# Designing a minibinder against an ArsR-family regulator

The target, a bacterial transcriptional regulator of the ArsR family, presents a chemically mixed site: flexible lysines and glutamines lie among nonpolar side chains. A binder has to cover the oily patches without leaving polar groups buried and unpaired.

Target sequence: MKKNINKDIESSDEEYLNNDDDCEISTKDSNISSLIPKLPNDEEFSLLAGFFSVFSDPTRLKIISALSEKELCVHELSSLLDMKQPSISQHLKMLWQARVVKKRKVGLHVFYRLDDEHIEKIYTWGYEHVKE

Starting minibinder, 74 residues: PSREEAATSAYVNMFAYDDEDEIEEYAEELLEKKGRGMLELALESMKKATELEEEGKQRAIRVRKRVLARAAAQ

Predicted structure:
């Protein structure tokens, strides 16, 4: 039970000694500065924000959900979701530009699928989180 | 499916791509397989749908001119 000493006791003594100054000391010269190289840069955050913004629409989520089950064309999505083809096509273009879906031409038909397994997992994890 | 539904399907598939060479290849296949009337209806559907998207309208006009000119040369 003395796992409480579990601690790397001596490793925390400096911060422990300055507990009243934690906020002031932690601003510049603390371990917080070591976080900077672990963070993405501003350009990466901008790209990531743009990517996630595509998921913030119920219609696009319905399309992603359907495509997670099967590769589909616009006509099939239109029928499945009871929406007009031009509306589905607009959403598919947004998804394609954000690299959420891929497309493949077979004769006069264009089929869509999720870009990779990361997209499927983002949808699935988001759905599970919301349903908790 | 109605002729209008088929034309809508054709234009949404044709303009799933932004590369004009790919769009023209699709349009030529549409012309060959479904005829000039279907191609014209699909391109007219695109012009109507993209009144707010001037780039798409100009693209449809260019595709029509090039595909029909090449077809007439045969």
């Amino acid at each position: 039970m003395k796992k409480n000493i579990n601690k790397d006791i001596e490793s925390s003594d400096e911060e422990y000694l300055n507990n009243d100054d934690d906020c002031e000391i932690s601003t510049k010269d603390s371990n917080i500065s070591s976080l900077i190289p672990k963070l993405p840069n501003d350009e990466e955050f901008s790209l990531l924000a743009g990517f996630f913004s595509v998921f913030s629409d119920p219609t696009r989520l319905k399309i992603i959900s359907a495509l997670s089950e099967k590769e589909l064309c616009v006509h099939e999505l239109s029928s499945l979701l009871d929406m007009k083809q031009p509306s589905i096509s607009q959403h598919l273009k947004m998804l394609w530009q954000a690299r959420v879906v891929k497309k493949r031409k077979v004769g006069l038909h264009v089929f869509y699928r999720l870009d990779d397994e990361h997209i499927e997992k983002i949808y699935t994890w988001g759905y599970e989180h919301v349903k908790e | 499916p109605s002729r209008e539904e088929a034309a809508t399907s054709a234009y949404v598939n044709m303009f799933a791509y932004d590369d004009e060479d790919e769009i023209e290849e699709y349009a030529e296949e549409l012309l060959e397989k479904k005829g000039r009337g279907m191609l014209e209806l699909a391109l007219e559907s695109m012009k109507k749908a993209t009144e707010l998207e001037e780039e798409g309208k100009q693209r449809a006009i260019r595709v029509r001119k090039r595909v029909l000119a090449r077809a007439a040369a045969q």

All structures and outcomes here are computed, and none has been checked by experiment. Each step mutates the parent sequence, meaning the best design so far. Mutated residues belong to the binder, and their partners to the target. The starting design has no reliable predicted pose, so its contacts cannot be assigned.

## 1. Y11L + Y26R

This pair ranks worse than the parent sequence. It removes a tyrosine from each of the first two helices, substituting a smaller hydrophobe and a positive charge. Neither version docks reliably, so no contact explains the drop.

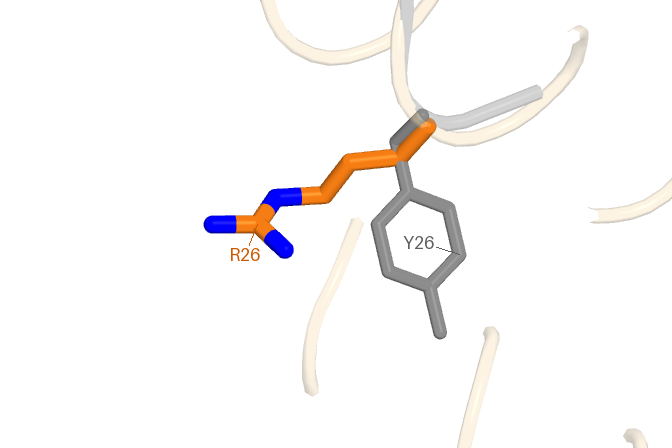
Y26R in superposed binders, with the old side chain gray, the new one orange and no target residue (blue in these close-ups) near enough to draw. Throughout, dashed lines are the polar contacts of just the one model drawn; the text goes by what most predictions agree on, which may be fewer bonds.

## 2. Y26R + L30V

The variant underperforms in silico and has no settled pose. Both mutations reduce the nonpolar surface of helix 2, and branched valine suits a helix less well than leucine.

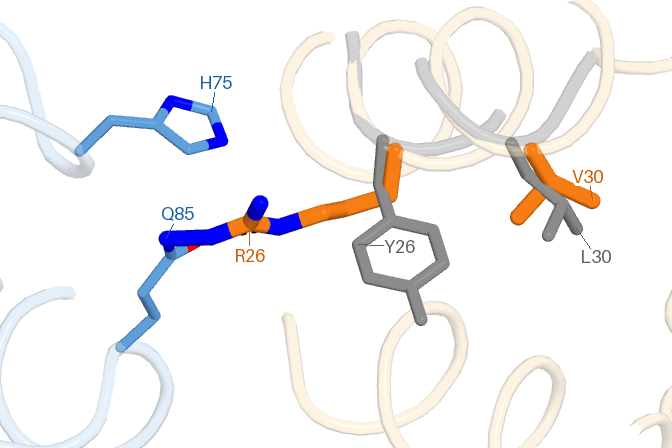
Y26R + L30V in superposed binders, with target H75 and Q85.

## 3. Y26Q + E53D

These mutations rank worse, with placement still uncertain. Glutamine trades the helix 2 ring for a neutral amide, while aspartate shortens a loop acid. Arginine's charge is therefore unlikely to be the whole problem at position 26.

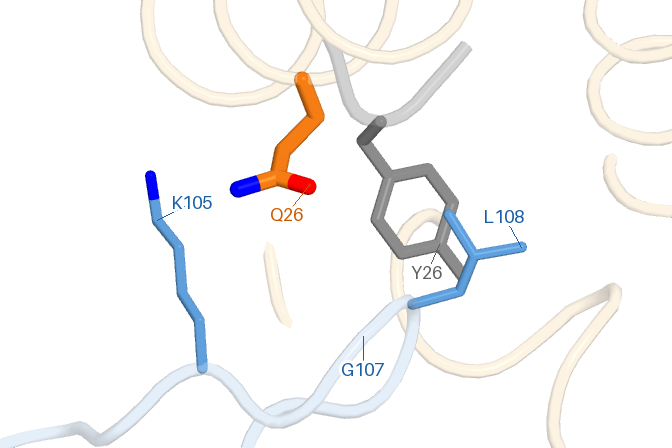
Y26Q beside target K105, G107 and L108.

## 4. S9D + V12T

The design underperforms the parent sequence. Helix 1 gains a negative charge, and a hydroxyl replaces one of valine's methyl groups. Extra polarity could make this surface harder to bury, though there is no dependable pose to check.

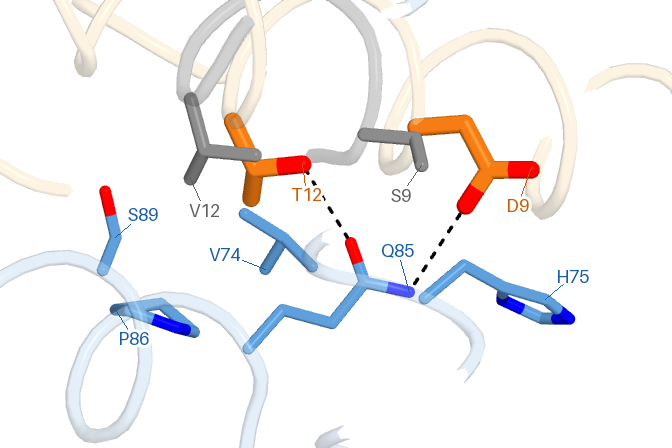
S9D + V12T with target V74, H75, Q85, P86 and S89.

## 5. T8A + Y11N

Together these rank worse. Both helix 1 side chains shrink, which may leave less surface for packing, and docking remains unresolved.

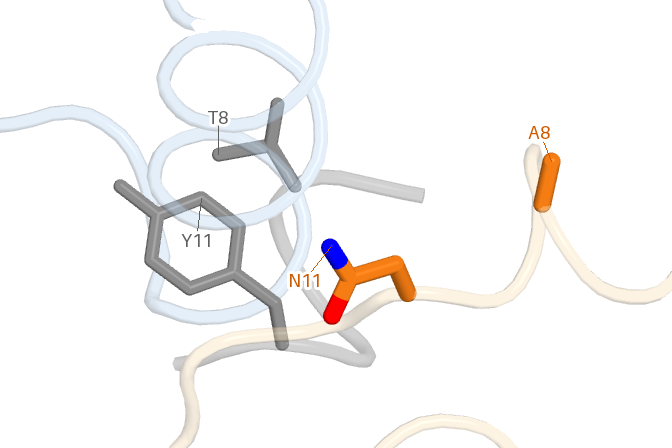
T8A + Y11N in superposed binders, with no target residue in drawing range.

## 6. D18Q + E53R

The result ranks worse and still lacks a reliable pose. One loop acid becomes neutral and another positive, a shift that may suit a lysine-bearing site poorly.

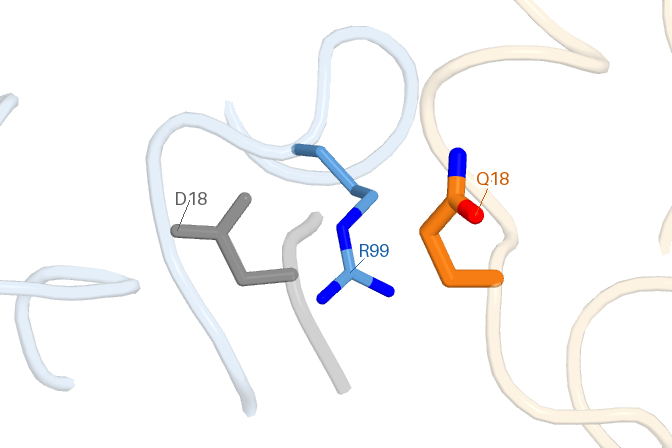
D18Q in superposed binders, with target R99.

## 7. Y17W + E29D

The ranking is about level, and the parent sequence stays. Loop position 17 remains aromatic and position 29 in helix 2 remains acidic. These conservative swaps seem tolerated, but they do not settle the pose.

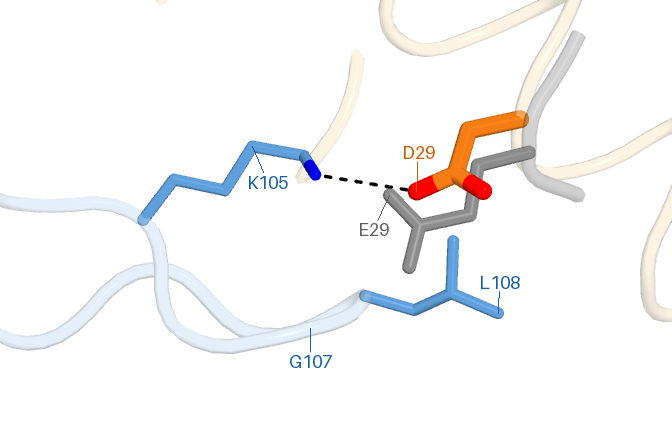
E29D beside target K105, G107 and L108.

## 8. Y17Q + E29P

This combination underperforms in silico. At the same positions, the ring and the charge now both disappear, and proline can disrupt helix 2. With no trustworthy pose, any of these could be responsible.

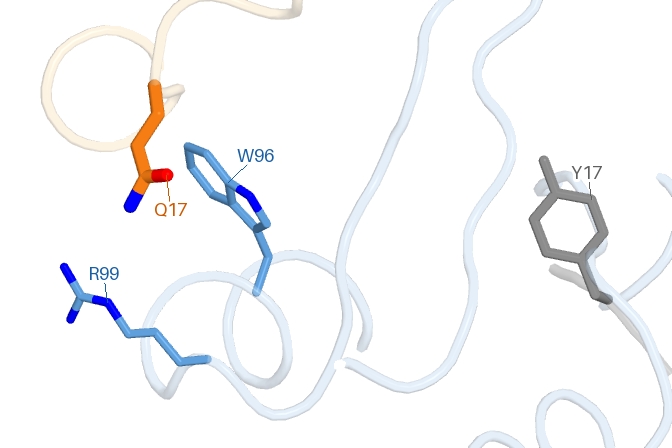
Y17Q in superposed binders, with target W96 and R99.

## 9. N13M + A16D

The mutated binder ranks worse. Helix 1 loses a hydrogen-bonding amide at 13 and gains a charge in place of a small methyl group at 16. Its placement is too uncertain to show which matters.

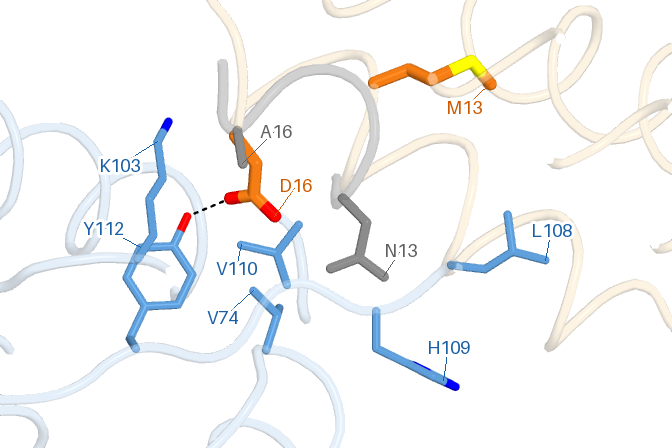
N13M + A16D with target V74, K103, L108, H109, V110 and Y112.

## 10. Y26V + E29D

This design underperforms, again without a firm pose. E29D also appears in the level result of step 7, so suspicion falls on replacing the helix 2 tyrosine with valine, although neither mutation is tested alone.

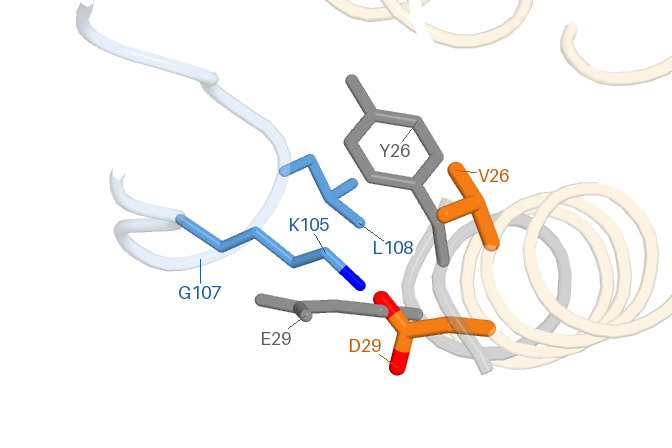
Y26V + E29D beside target K105, G107 and L108.

## 11. K33A + K34R

The ranking hardly moves, and the parent sequence is retained. Helix 2 loses one positive charge and keeps its neighbor as arginine. Docking stays ambiguous, and neither lysine looks essential at this stage.

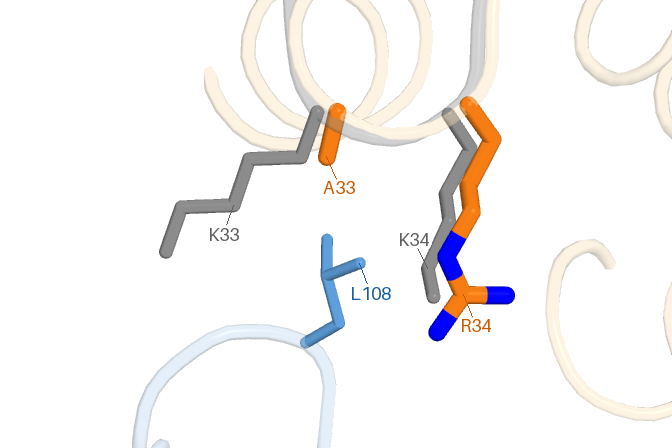
K33A + K34R beside target L108.

## 12. Y26I + L30N

The pair ranks worse and yields no reliable pose. Isoleucine keeps position 26 hydrophobic but lacks the ring, while asparagine makes the next turn of helix 2 polar. Every variant lacking Y26 has fallen behind, always with a second mutation present.

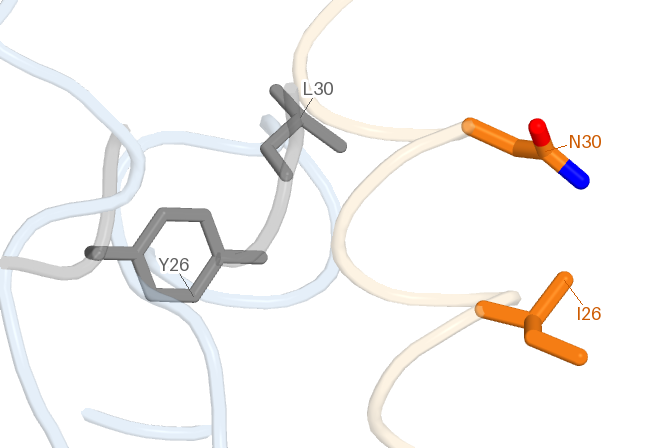
Y26I + L30N in superposed binders, with no target residue close enough to show.

## 13. A16L + E53A

In silico, this variant underperforms. Leucine adds bulk to helix 1, and alanine removes a loop acid. Crowding or lost charge could account for it, but the uncertain pose cannot distinguish them.

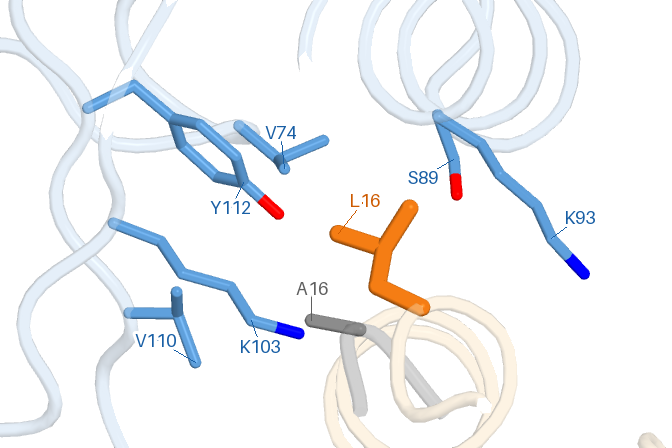
A16L with target V74, S89, K93, K103, V110 and Y112.

## 14. V12L + N13F

These substitutions rank worse. Two adjacent helix 1 residues grow, and the amide at 13 is lost again. More hydrophobic bulk is not enough here to produce a stable placement.

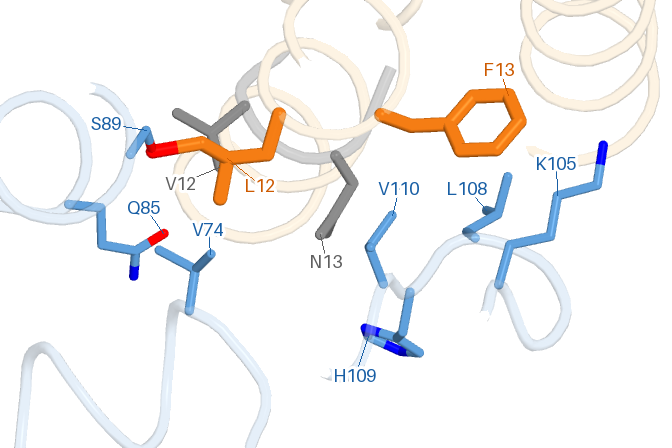
V12L + N13F with target V74, Q85, S89, K105, L108, H109 and V110.

## 15. S9N + K34Y

This design outperforms the parent sequence and replaces it. A credible pose now appears. N9 in helix 1 hydrogen-bonds to target Q85 and rests against it, while Y34 in helix 2 packs against target L108.

The chemistry fits: asparagine reaches farther than serine and, unlike the aspartate of step 4, can both donate and accept hydrogen bonds. Tyrosine offers leucine a broad nonpolar face in place of a charged lysine or arginine. Either mutation, or both, may drive the gain.

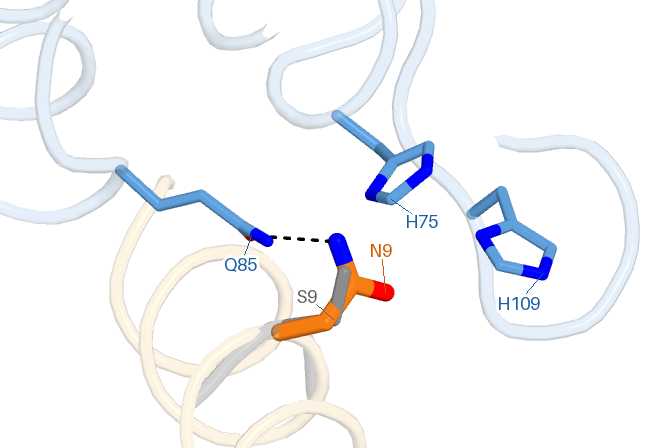
S9N with target H75, Q85 and H109.

## 16. Y11K + F15L

The variant ranks far worse and is dropped. In the parent sequence, Y11 only grazes target P86, and F15 makes a backbone hydrogen bond to target K93. After mutation, no reliable pose remains.

Leucine keeps the backbone atoms needed for that bond, so a plausible inference is that the aromatic side chains help seat helix 1. The added positive charge may also hurt.

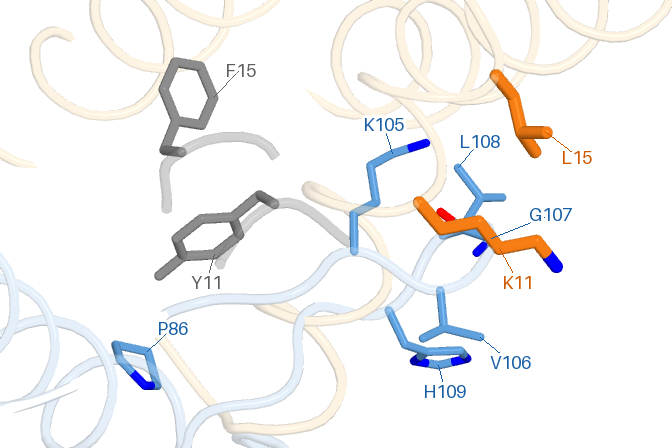
Y11K + F15L in superposed binders, with target P86, K105, V106, G107, L108 and H109.

## 17. E32K + R70K

This pair outperforms in silico by a large margin and becomes the parent sequence. Neither position 32 in helix 2 nor position 70 in helix 4 touches the target consistently, before or after, so direct contacts do not explain the gain.

Helix 1 does rearrange its interactions. T8 gains packing against target Q85, and V12 gains a backbone hydrogen bond to target S89. N13 switches its hydrogen bond from the backbone of target V110 to that of L108 and loses contact with H109. A16 gives up its backbone bond to target K103. The mutations may act indirectly, by adjusting how the binder sits.

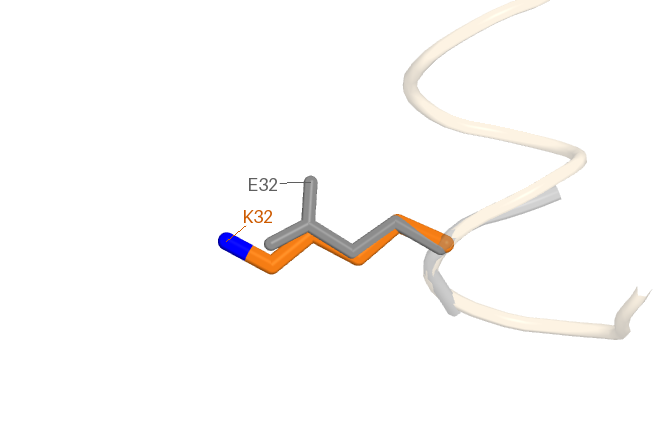
E32K, with no target residue near enough to draw.

## 18. T8Y + Y17S

The design underperforms by a wide margin and is not kept. In the parent sequence, T8 in helix 1 fits against target Q85 and P86, while loop residue Y17 lies against target K103 and V110. The variant has no dependable pose.

Tyrosine may be too large at 8, and serine cannot replace the ring's packing surface at 17. The latter agrees with steps 7 and 8, where the tryptophan variant holds level and the glutamine variant falls.

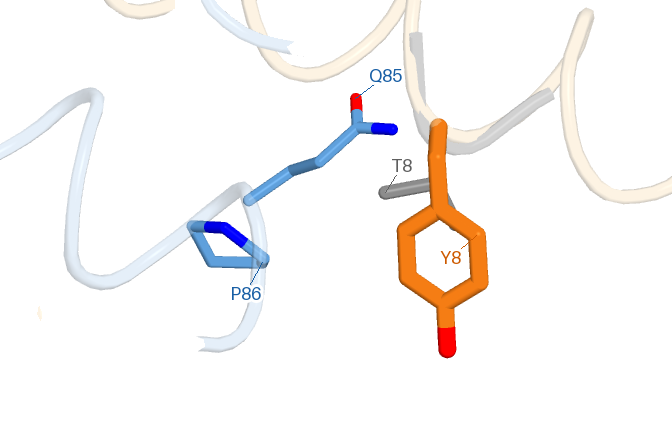
T8Y beside target Q85 and P86.

## The resulting design

The best design comes from step 17 and carries S9N + E32K + K34Y + R70K. It ranks far better than the start and has a confidently predicted interface.

Final sequence: PSREEAATNAYVNMFAYDDEDEIEEYAEELLKKYGRGMLELALESMKKATELEEEGKQRAIRVRKRVLAKAAAQ

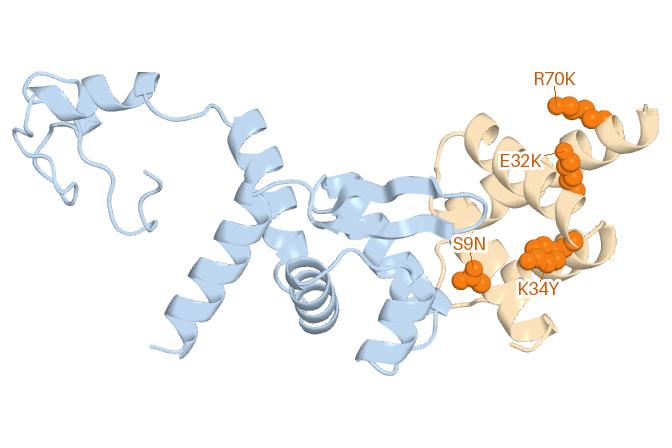
The final complex, with the target pale blue, the binder pale orange and side chains that differ from the start as orange spheres.

## What the predictions favor

Mutations come in pairs throughout, so individual preferences remain inferences.

Along helix 1, the predictions favor moderate sizes and neutral amides. Binder T8 and V12 fit against target Q85 and P86, with V12 also reaching V74 and S89. N9 and N13 hydrogen-bond to target Q85 and the L108 backbone, respectively, and small A16 lies against K103. Aromatics extend this surface: binder Y11 meets target P86, F15 meets S89, Q90 and K93, and Y17 covers K103 and V110.

Helix 2 gathers around target L108, using binder Y26, L30 and Y34 along with E29 and K33. A ring at 26 and nonpolar surface at 30 and 34 appear to suit this patch.

Acids answer the target's lysines: binder D18 forms a salt bridge with K93, and E29 with K105. D18 also contacts target W96 and Q97, while binder E53 makes a backbone hydrogen bond to Q90. K32 and K70 are worth keeping despite their unexplained benefit. Binder R59 sits near the like charge of target K93, an untested possible weakness.

The predictions discourage removing the rings at 11, 15, 17 or 26, adding bulk at 8, 12 or 16, replacing the amide at 13 with a hydrophobe, and giving up D18 or E53.